The target is a restriction endonuclease from Pseudonocardia, possibly just one domain of it: MPPDPDRPRYTATVRRDGEFWLIHIPERDIYTQARFEGEVELMGRDVLAIEDDVAPDSFDLDIVYE

The starting binder is a nanobody: QVQLVESGGGSVQAGGSLRLSCAASGYTDSINVMGWFRQAPGKEREGVAALSRNVDLTYYADSVKGRFTVSLDNAKNTVYLQMNSLKPEDTALYYCAARRRPNIVLRSTRGVDYWGQGTQVTVSA

Predicted structure:
């Protein structure tokens, strides 16, 4: 399927913080955490979905490790 | 379940200080963020300050930055709000809040899992 240019797009910047991964979404200036790297996208989508009251798969999320 | 019990509210003159406490009990291991909201008469409940239990993050509303400090005693499962340089505009019912999700920002009540009963803070001119 072709890309949809009207889908919202956000960035999740990710860094290690002790035993957790700290996730920041600068476009909303919100934060969350992951216990392990494999759940980073899930956690980033979750916090955005709650913040904006939207489905967690209704937007694009670019994961960027610092 | 989790129960949150606030204490430390009261009346103080402008420029004074108060320290609020909120003790958590029950299944507290599930809590990732603890913090404080407040509600003045005729206004919506607004976030004041919050602290993550797991990562080095705090949240403060712009109106309280530099005057209020949130802190946590993990051994007692107790979050504190030290309120200095109090103003009449700080008069409100202050609620302890807890989230299982690690979202630190308190722009709304969305995602708050547990609330305390509230403790009144009154700041007279």

The site under study combines strand residues of the target, including Leu22 and Ile30 to Gln33, with a helical stretch from Met43 to Asp52 that mixes hydrophobic and acidic side chains. All complexes here are models, and every binding outcome is a prediction drawn from them. Residues are numbered sequentially along each chain, without an antibody numbering scheme. Each step changes the template, the best binder so far, and is compared with it.

When Val105 to Lys is introduced into CDR3 of the starting binder, predicted binding holds steady. Neither version has a reliable placement on the target, so the added charge has no identifiable partner. Valine stays.

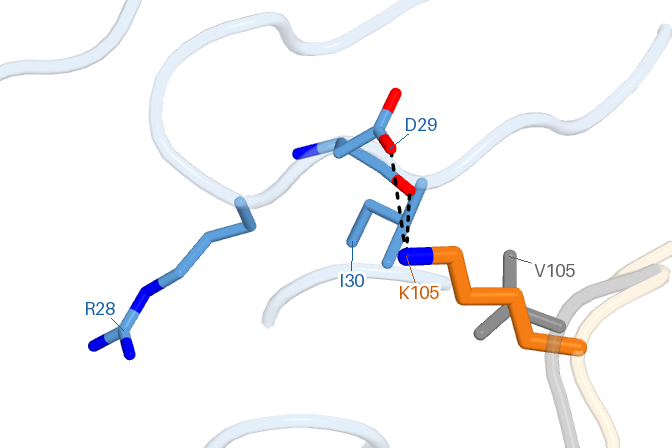
Val105 to Lys near target Arg28, Asp29 and Ile30, with the old side chain gray, the new one orange and target residues blue. Here and below, any dashes link polar atoms that lie close in one sampled model; the discussion ignores those that don't recur across predictions.

Swapping in Asn32 to Ser, Asp56 to Ser, Leu57 to Lys and Pro102 to Lys together gives a weaker predicted binder. The changes span all three CDRs and the placement remains uncertain, so none can be singled out. All are dropped.

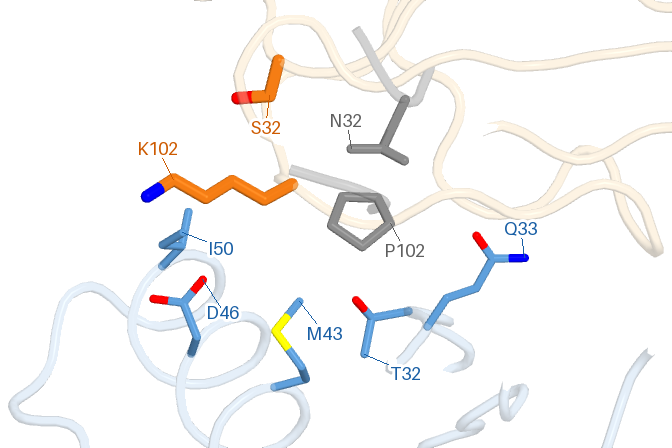
Pro102 to Lys and Asn32 to Ser, with target Thr32, Gln33, Met43, Asp46 and Ile50.

In the Arg107 to Leu variant, the modeled hold on the target is weaker. CDR3 loses a positive charge, which could matter against an acidic target, but there are no dependable contacts to support that reading. Arginine is kept.

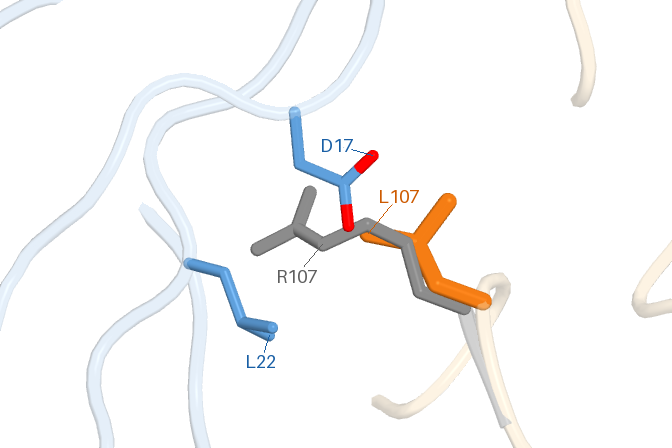
Arg107 to Leu near target Asp17 and Leu22, with the old binder laid onto the new pose.

Once Ile104 to Met is made in CDR3, the binder is expected to grip far more tightly. A well-defined complex appears, in which Met104 rests against target Tyr31 and the two backbones share a hydrogen bond. Isoleucine has the same backbone groups, so the gain plausibly comes from an unbranched, flexible side chain that lets the loop settle beside the target strand. This becomes the template.

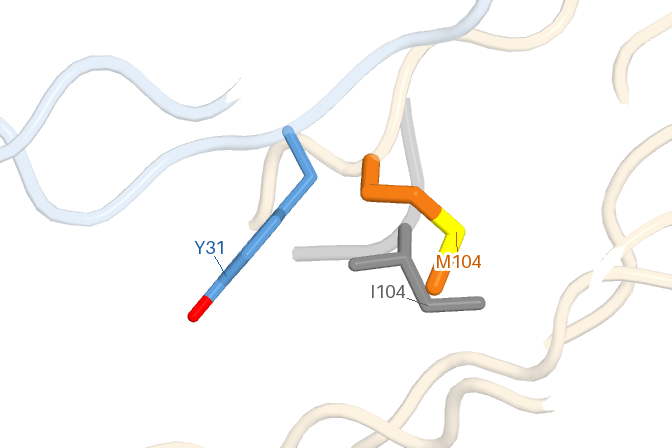
Ile104 to Met beside target Tyr31.

Following Val105 to Met, predicted affinity is about the same. Valine touches target Ile30, while the longer methionine also reaches Val47, Ile50 and Glu51 on the helix. However, binder Arg110 loses its salt bridge to target Asp53 and its contact with Ile50, which may offset the gain. The template is unchanged.

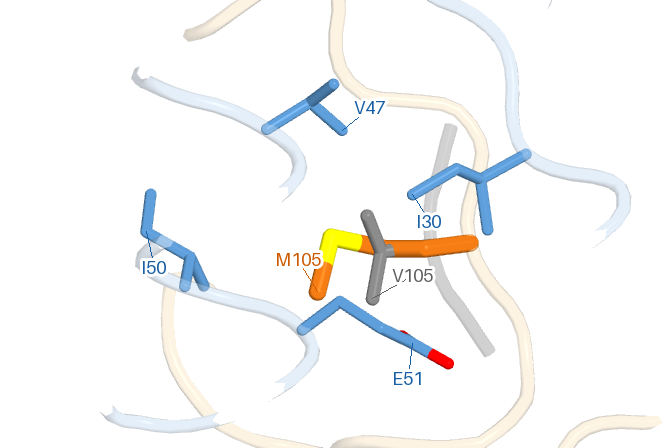
Val105 to Met among target Ile30, Val47, Ile50 and Glu51.

With Arg107 to Trp, computed binding falls sharply. Arginine lies against target Glu51, whereas the tryptophan variant has no reliable placement. Since leucine also fared poorly, the position seems to prefer a flexible, positive side chain to a hydrophobic one. Arginine stays.

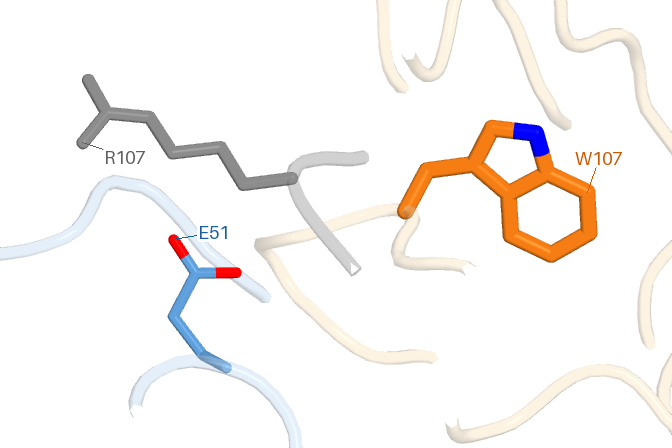
Arg107 to Trp near target Glu51, with the variant laid onto the earlier design's pose.

Introducing Asn103 to Ser into CDR3 lowers predicted binding. Asparagine hydrogen-bonds to target Thr32 and Asp46 and lies against Val47 and Ile50. Of these, serine keeps only Val47, and is probably too short to span the space between strand and helix. The change is discarded.

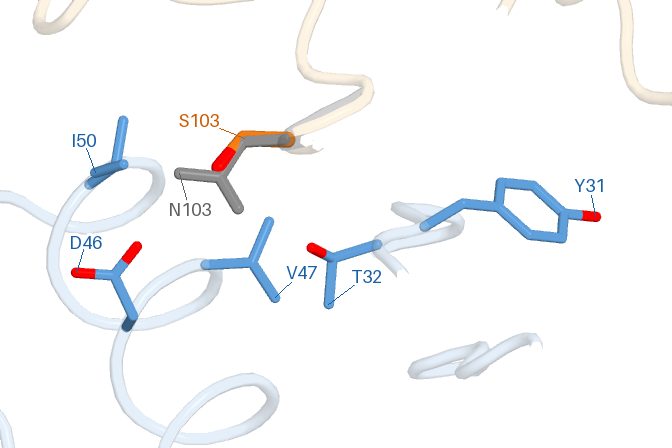
Asn103 to Ser amid target Tyr31, Thr32, Asp46, Val47 and Ile50.

Swap in Val105 to Arg and the modeled binder ends up much weaker. Valine's contact with target Ile30 gives way to an uncertain placement of the whole binder. A charged group likely sits badly on this hydrophobic spot; the earlier lysine, tried before there was a defined interface to lose, says little either way. Valine remains.

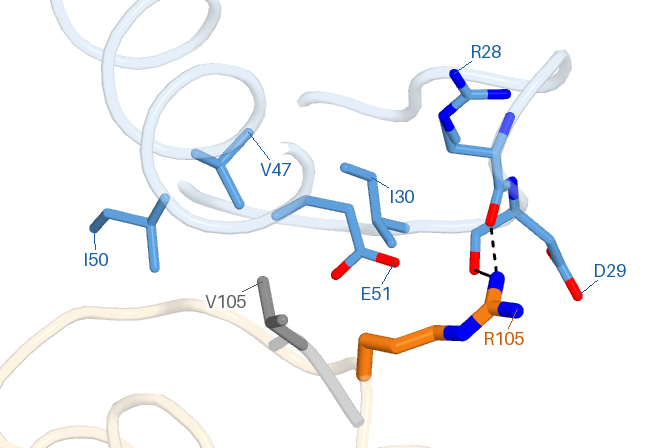
Val105 to Arg near target Arg28, Ile30, Val47, Ile50 and Glu51.

In the Asn32 to Leu variant, the predicted hold is far weaker. This CDR1 asparagine only grazes target Gln33, yet with leucine the complex is no longer well defined. So light a contact does not explain the loss, and asparagine may instead support the binder's own loops. It is retained.

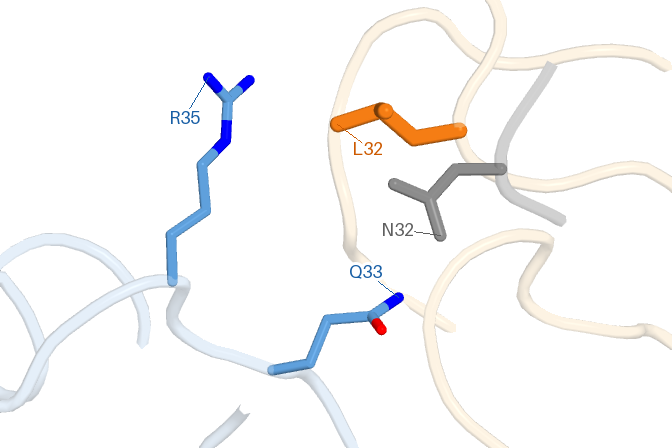
Binder Asn32 to Leu near target Gln33 and Arg35.

After Asn103 to Ile, the binder is expected to grip more tightly. Isoleucine gives up the hydrogen bonds to target Thr32 and Asp46 but keeps hydrophobic contact with Ile50. Elsewhere, binder Val55 meets target Leu22, Asp56 gains a backbone hydrogen bond with target Asp17, and Met104 reaches target Thr32, while binder Tyr59 leaves target Asp29 and Tyr31. The benefit may lie in this broader reseating. Ile103 joins the template.

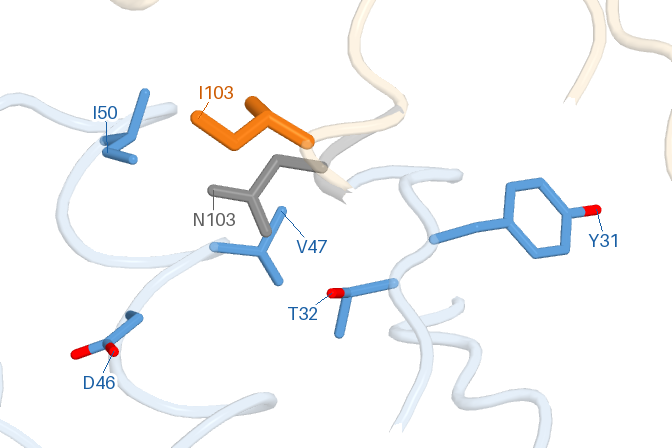
Asn103 to Ile amid target Tyr31, Thr32, Asp46, Val47 and Ile50.

Predicted affinity decreases steeply on changing Ile103 to Tyr. The ring covers more of the target helix, adding Asp46 and Val47 to Ile50. But the new Val55 and Met104 contacts vanish, and binder Tyr59 returns to target Asp29. In this setting, the larger side chain appears to disturb the fit elsewhere, and isoleucine stays.

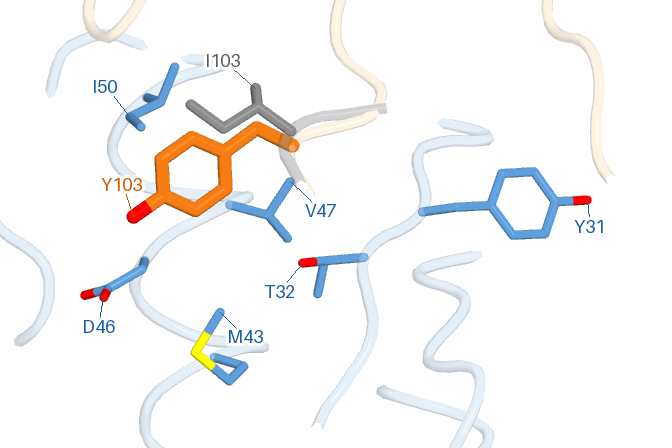
Ile103 to Tyr amid target Tyr31, Thr32, Met43, Asp46, Val47 and Ile50.

When Val105 to Met is introduced into the present template, modeled binding declines greatly. Methionine adds target Glu51 to Ile30, but no longer reaches Val47 or Ile50. Again Val55 and Met104 lose their new contacts and binder Tyr59 returns to target Asp29. A change that was neutral beside Asn103 is thus costly beside Ile103, and is not kept.

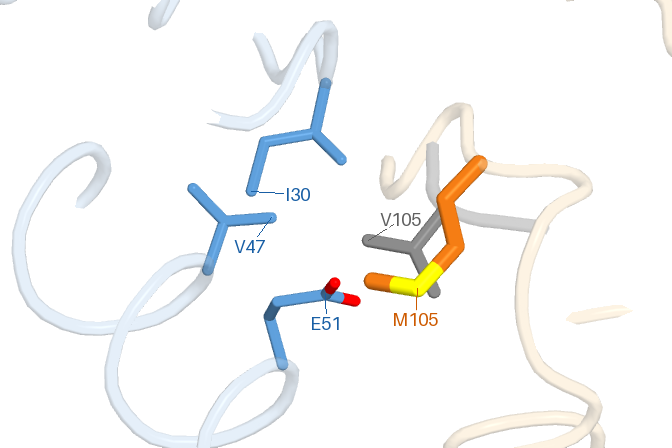
Val105 to Met near target Ile30, Val47 and Glu51.

Combining Ser52 to Trp, Asp56 to Ser and Leu57 to Phe in CDR2 with Val105 to Ser yields a much weaker predicted binder. Trp52 spreads over target Tyr31 to Gln33, Phe57 adds Leu22 to Tyr31, and Ser105 hydrogen-bonds to Glu51. Against this, position 56 loses its bond to target Asp17, and binder Val55 leaves Asp17 and Leu22. The rings may displace CDR2, though no single change can be blamed. The set is dropped.

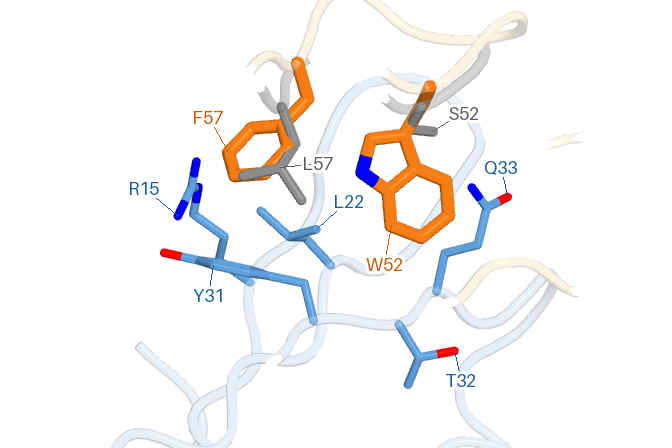
Ser52 to Trp and Leu57 to Phe, with target Arg15, Leu22, Tyr31, Thr32 and Gln33.

In the Val55 to Ala variant, the computed hold is weaker. Valine sits against target Asp17, Phe20 and Leu22, whereas alanine misses Phe20 and merely brushes the others. Its neighbors Asn54 and Asp56 also lose target contacts, suggesting that valine's bulk steadies CDR2 on this patch. Valine is kept.

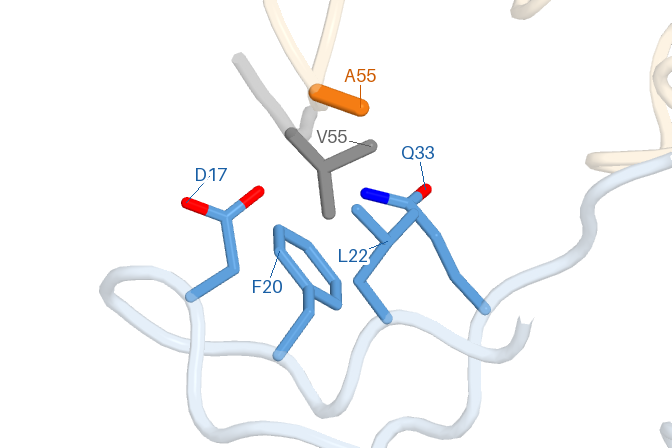
Val55 to Ala near target Asp17, Phe20, Leu22 and Gln33.

Once Tyr59 to Ile is made in CDR2, the predicted grip is about as tight as the template's. Tyrosine has no persistent contact here, while isoleucine leans on target Tyr31. That gain, and new contacts from binder Ser108 to target Ile50, seem to balance losses at binder Val55, Asp56 and Met104. The template stands.

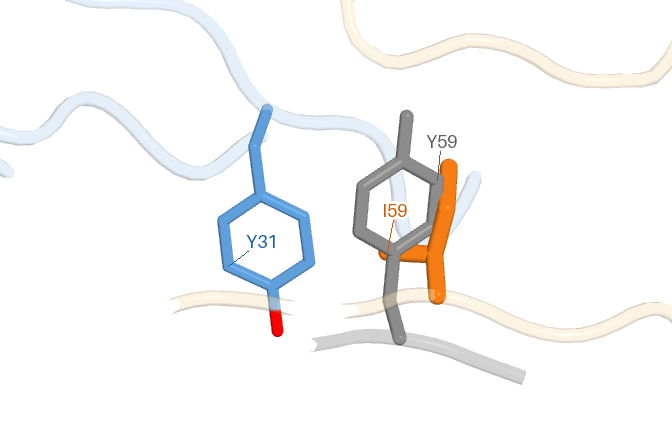
Tyr59 to Ile beside target Tyr31.

Expected affinity decreases following Ile103 to Val. Both residues touch target Ile50, though valine, a carbon shorter, may fill the space less well. Binder Tyr59 also moves back onto target Asp29 and Tyr31, hinting at a shifted seating. Isoleucine remains.

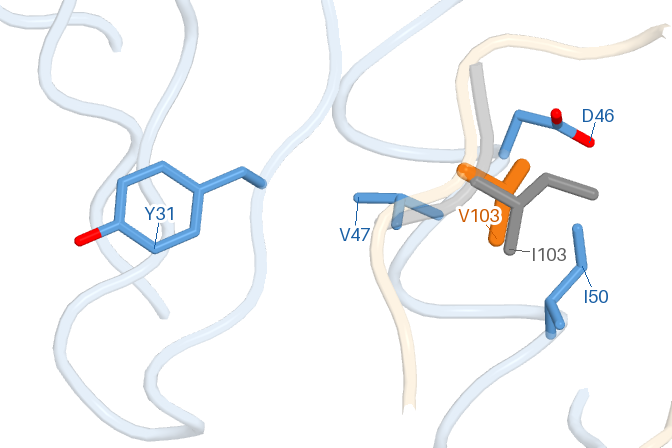
Ile103 to Val near target Tyr31, Asp46, Val47 and Ile50.

With Pro102 to Val in CDR3, predicted binding drops sharply. The backbone hydrogen bond to target Thr32 and the contact with Gln33 survive, but the contact with Met43 is lost, and binder Asn54 pulls away from target Phe20 and Gln33. Proline's ring probably both fits against Met43 and fixes the loop's shape. It stays.

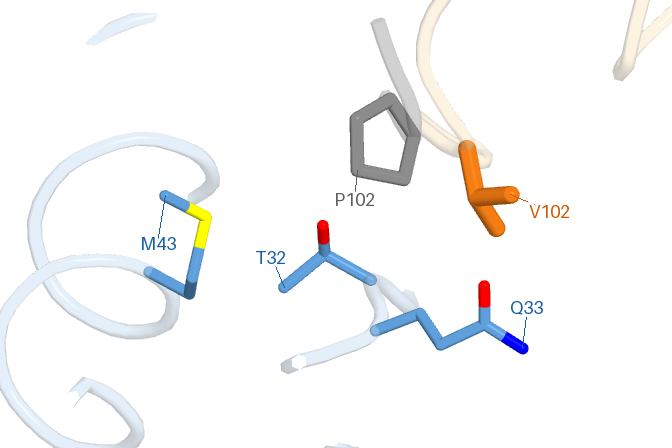
Pro102 to Val beside target Thr32, Gln33 and Met43.

Swap in Pro102 to Tyr and the modeled binder is far weaker. Again the bond to target Thr32 persists while Met43 is lost, and binder Asn54 and Val55 shed contacts. Since neither a small nor a large replacement serves, proline's particular geometry seems to matter more than size. It is retained.

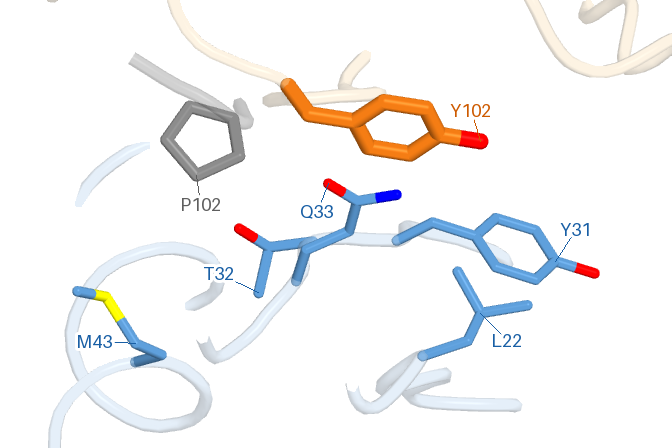
Pro102 to Tyr near target Leu22, Tyr31, Thr32, Gln33 and Met43.

In the variant combining Asn54 to Asp, Tyr59 to Ile, Ile103 to Tyr and Val105 to Met, the predicted hold is stronger. Asp54 keeps asparagine's contacts with target Phe20 and Gln33 and adds a hydrogen bond to Gln33. Ile59 meets target Tyr31, Tyr103 covers Val47 and Ile50, and Met105 spans Ile30, Ile50 and Glu51. The Val55, Asp56 and Met104 contacts gained with Ile103 are lost, so they are evidently dispensable.

Individually, Tyr103 and Met105 were each very costly in this template, Ile59 was neutral and Asp54 was untested, so the credit belongs to the combination. One possibility is that replacing Tyr59 removes the seating against target Asp29 that accompanied several weaker variants. All four changes are kept.

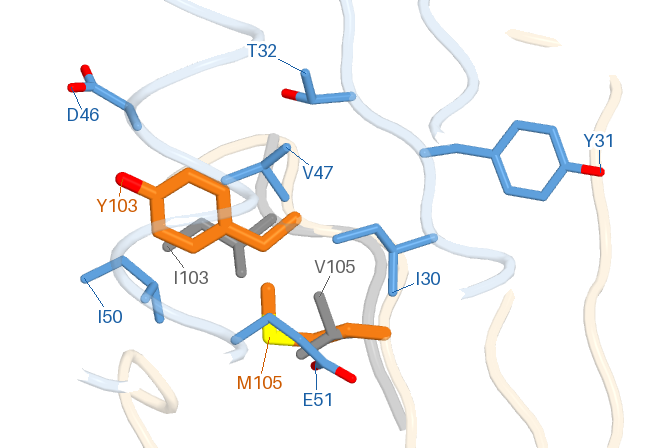
Ile103 to Tyr and Val105 to Met, with target Ile30, Tyr31, Thr32, Asp46, Val47, Ile50 and Glu51.

The best design carries Asp54, Ile59, Tyr103, Met104 and Met105, has a well-defined modeled interface, and is predicted to bind far better than the start: QVQLVESGGGSVQAGGSLRLSCAASGYTDSINVMGWFRQAPGKEREGVAALSRDVDLTIYADSVKGRFTVSLDNAKNTVYLQMNSLKPEDTALYYCAARRRPYMMLRSTRGVDYWGQGTQVTVSA

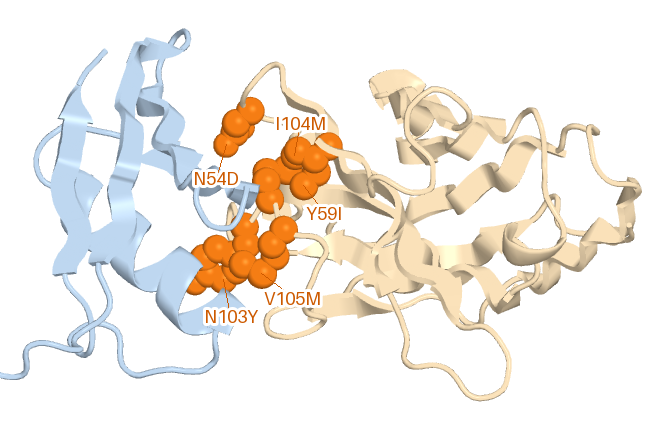
The whole final complex, with the target pale blue, the binder pale orange and side chains that differ from the start as orange spheres.

For this target, the predictions favor a CDR3 that lies along the strand and reaches onto the helix. Met104 pairs with target Tyr31, and Pro102 meets Thr32, Gln33 and Met43. Positions 103 and 105 suit largely hydrophobic side chains facing target Ile30, Val47 and Ile50: isoleucine and valine, or tyrosine and methionine when accompanied by Asp54 and Ile59. Positive residues border this core, with binder Arg101 and Arg107 forming salt bridges to target Asp46 and Glu51, the latter despite nearby target Arg28, and binder Arg110 bonding to the helix backbone. In CDR2, the models favor a hydrogen-bonding partner for target Gln33 at position 54, valine's bulk at 55 against target Phe20, and aliphatic side chains at 57 and 59 against target Tyr31.

The predictions disfavor replacing Pro102, shrinking 55 or 103, placing arginine at 105, and putting hydrophobic residues at 107 or leucine at binder position 32. They also favor judging changes in combination, since a side chain that gains contacts locally can unseat the rest of the interface.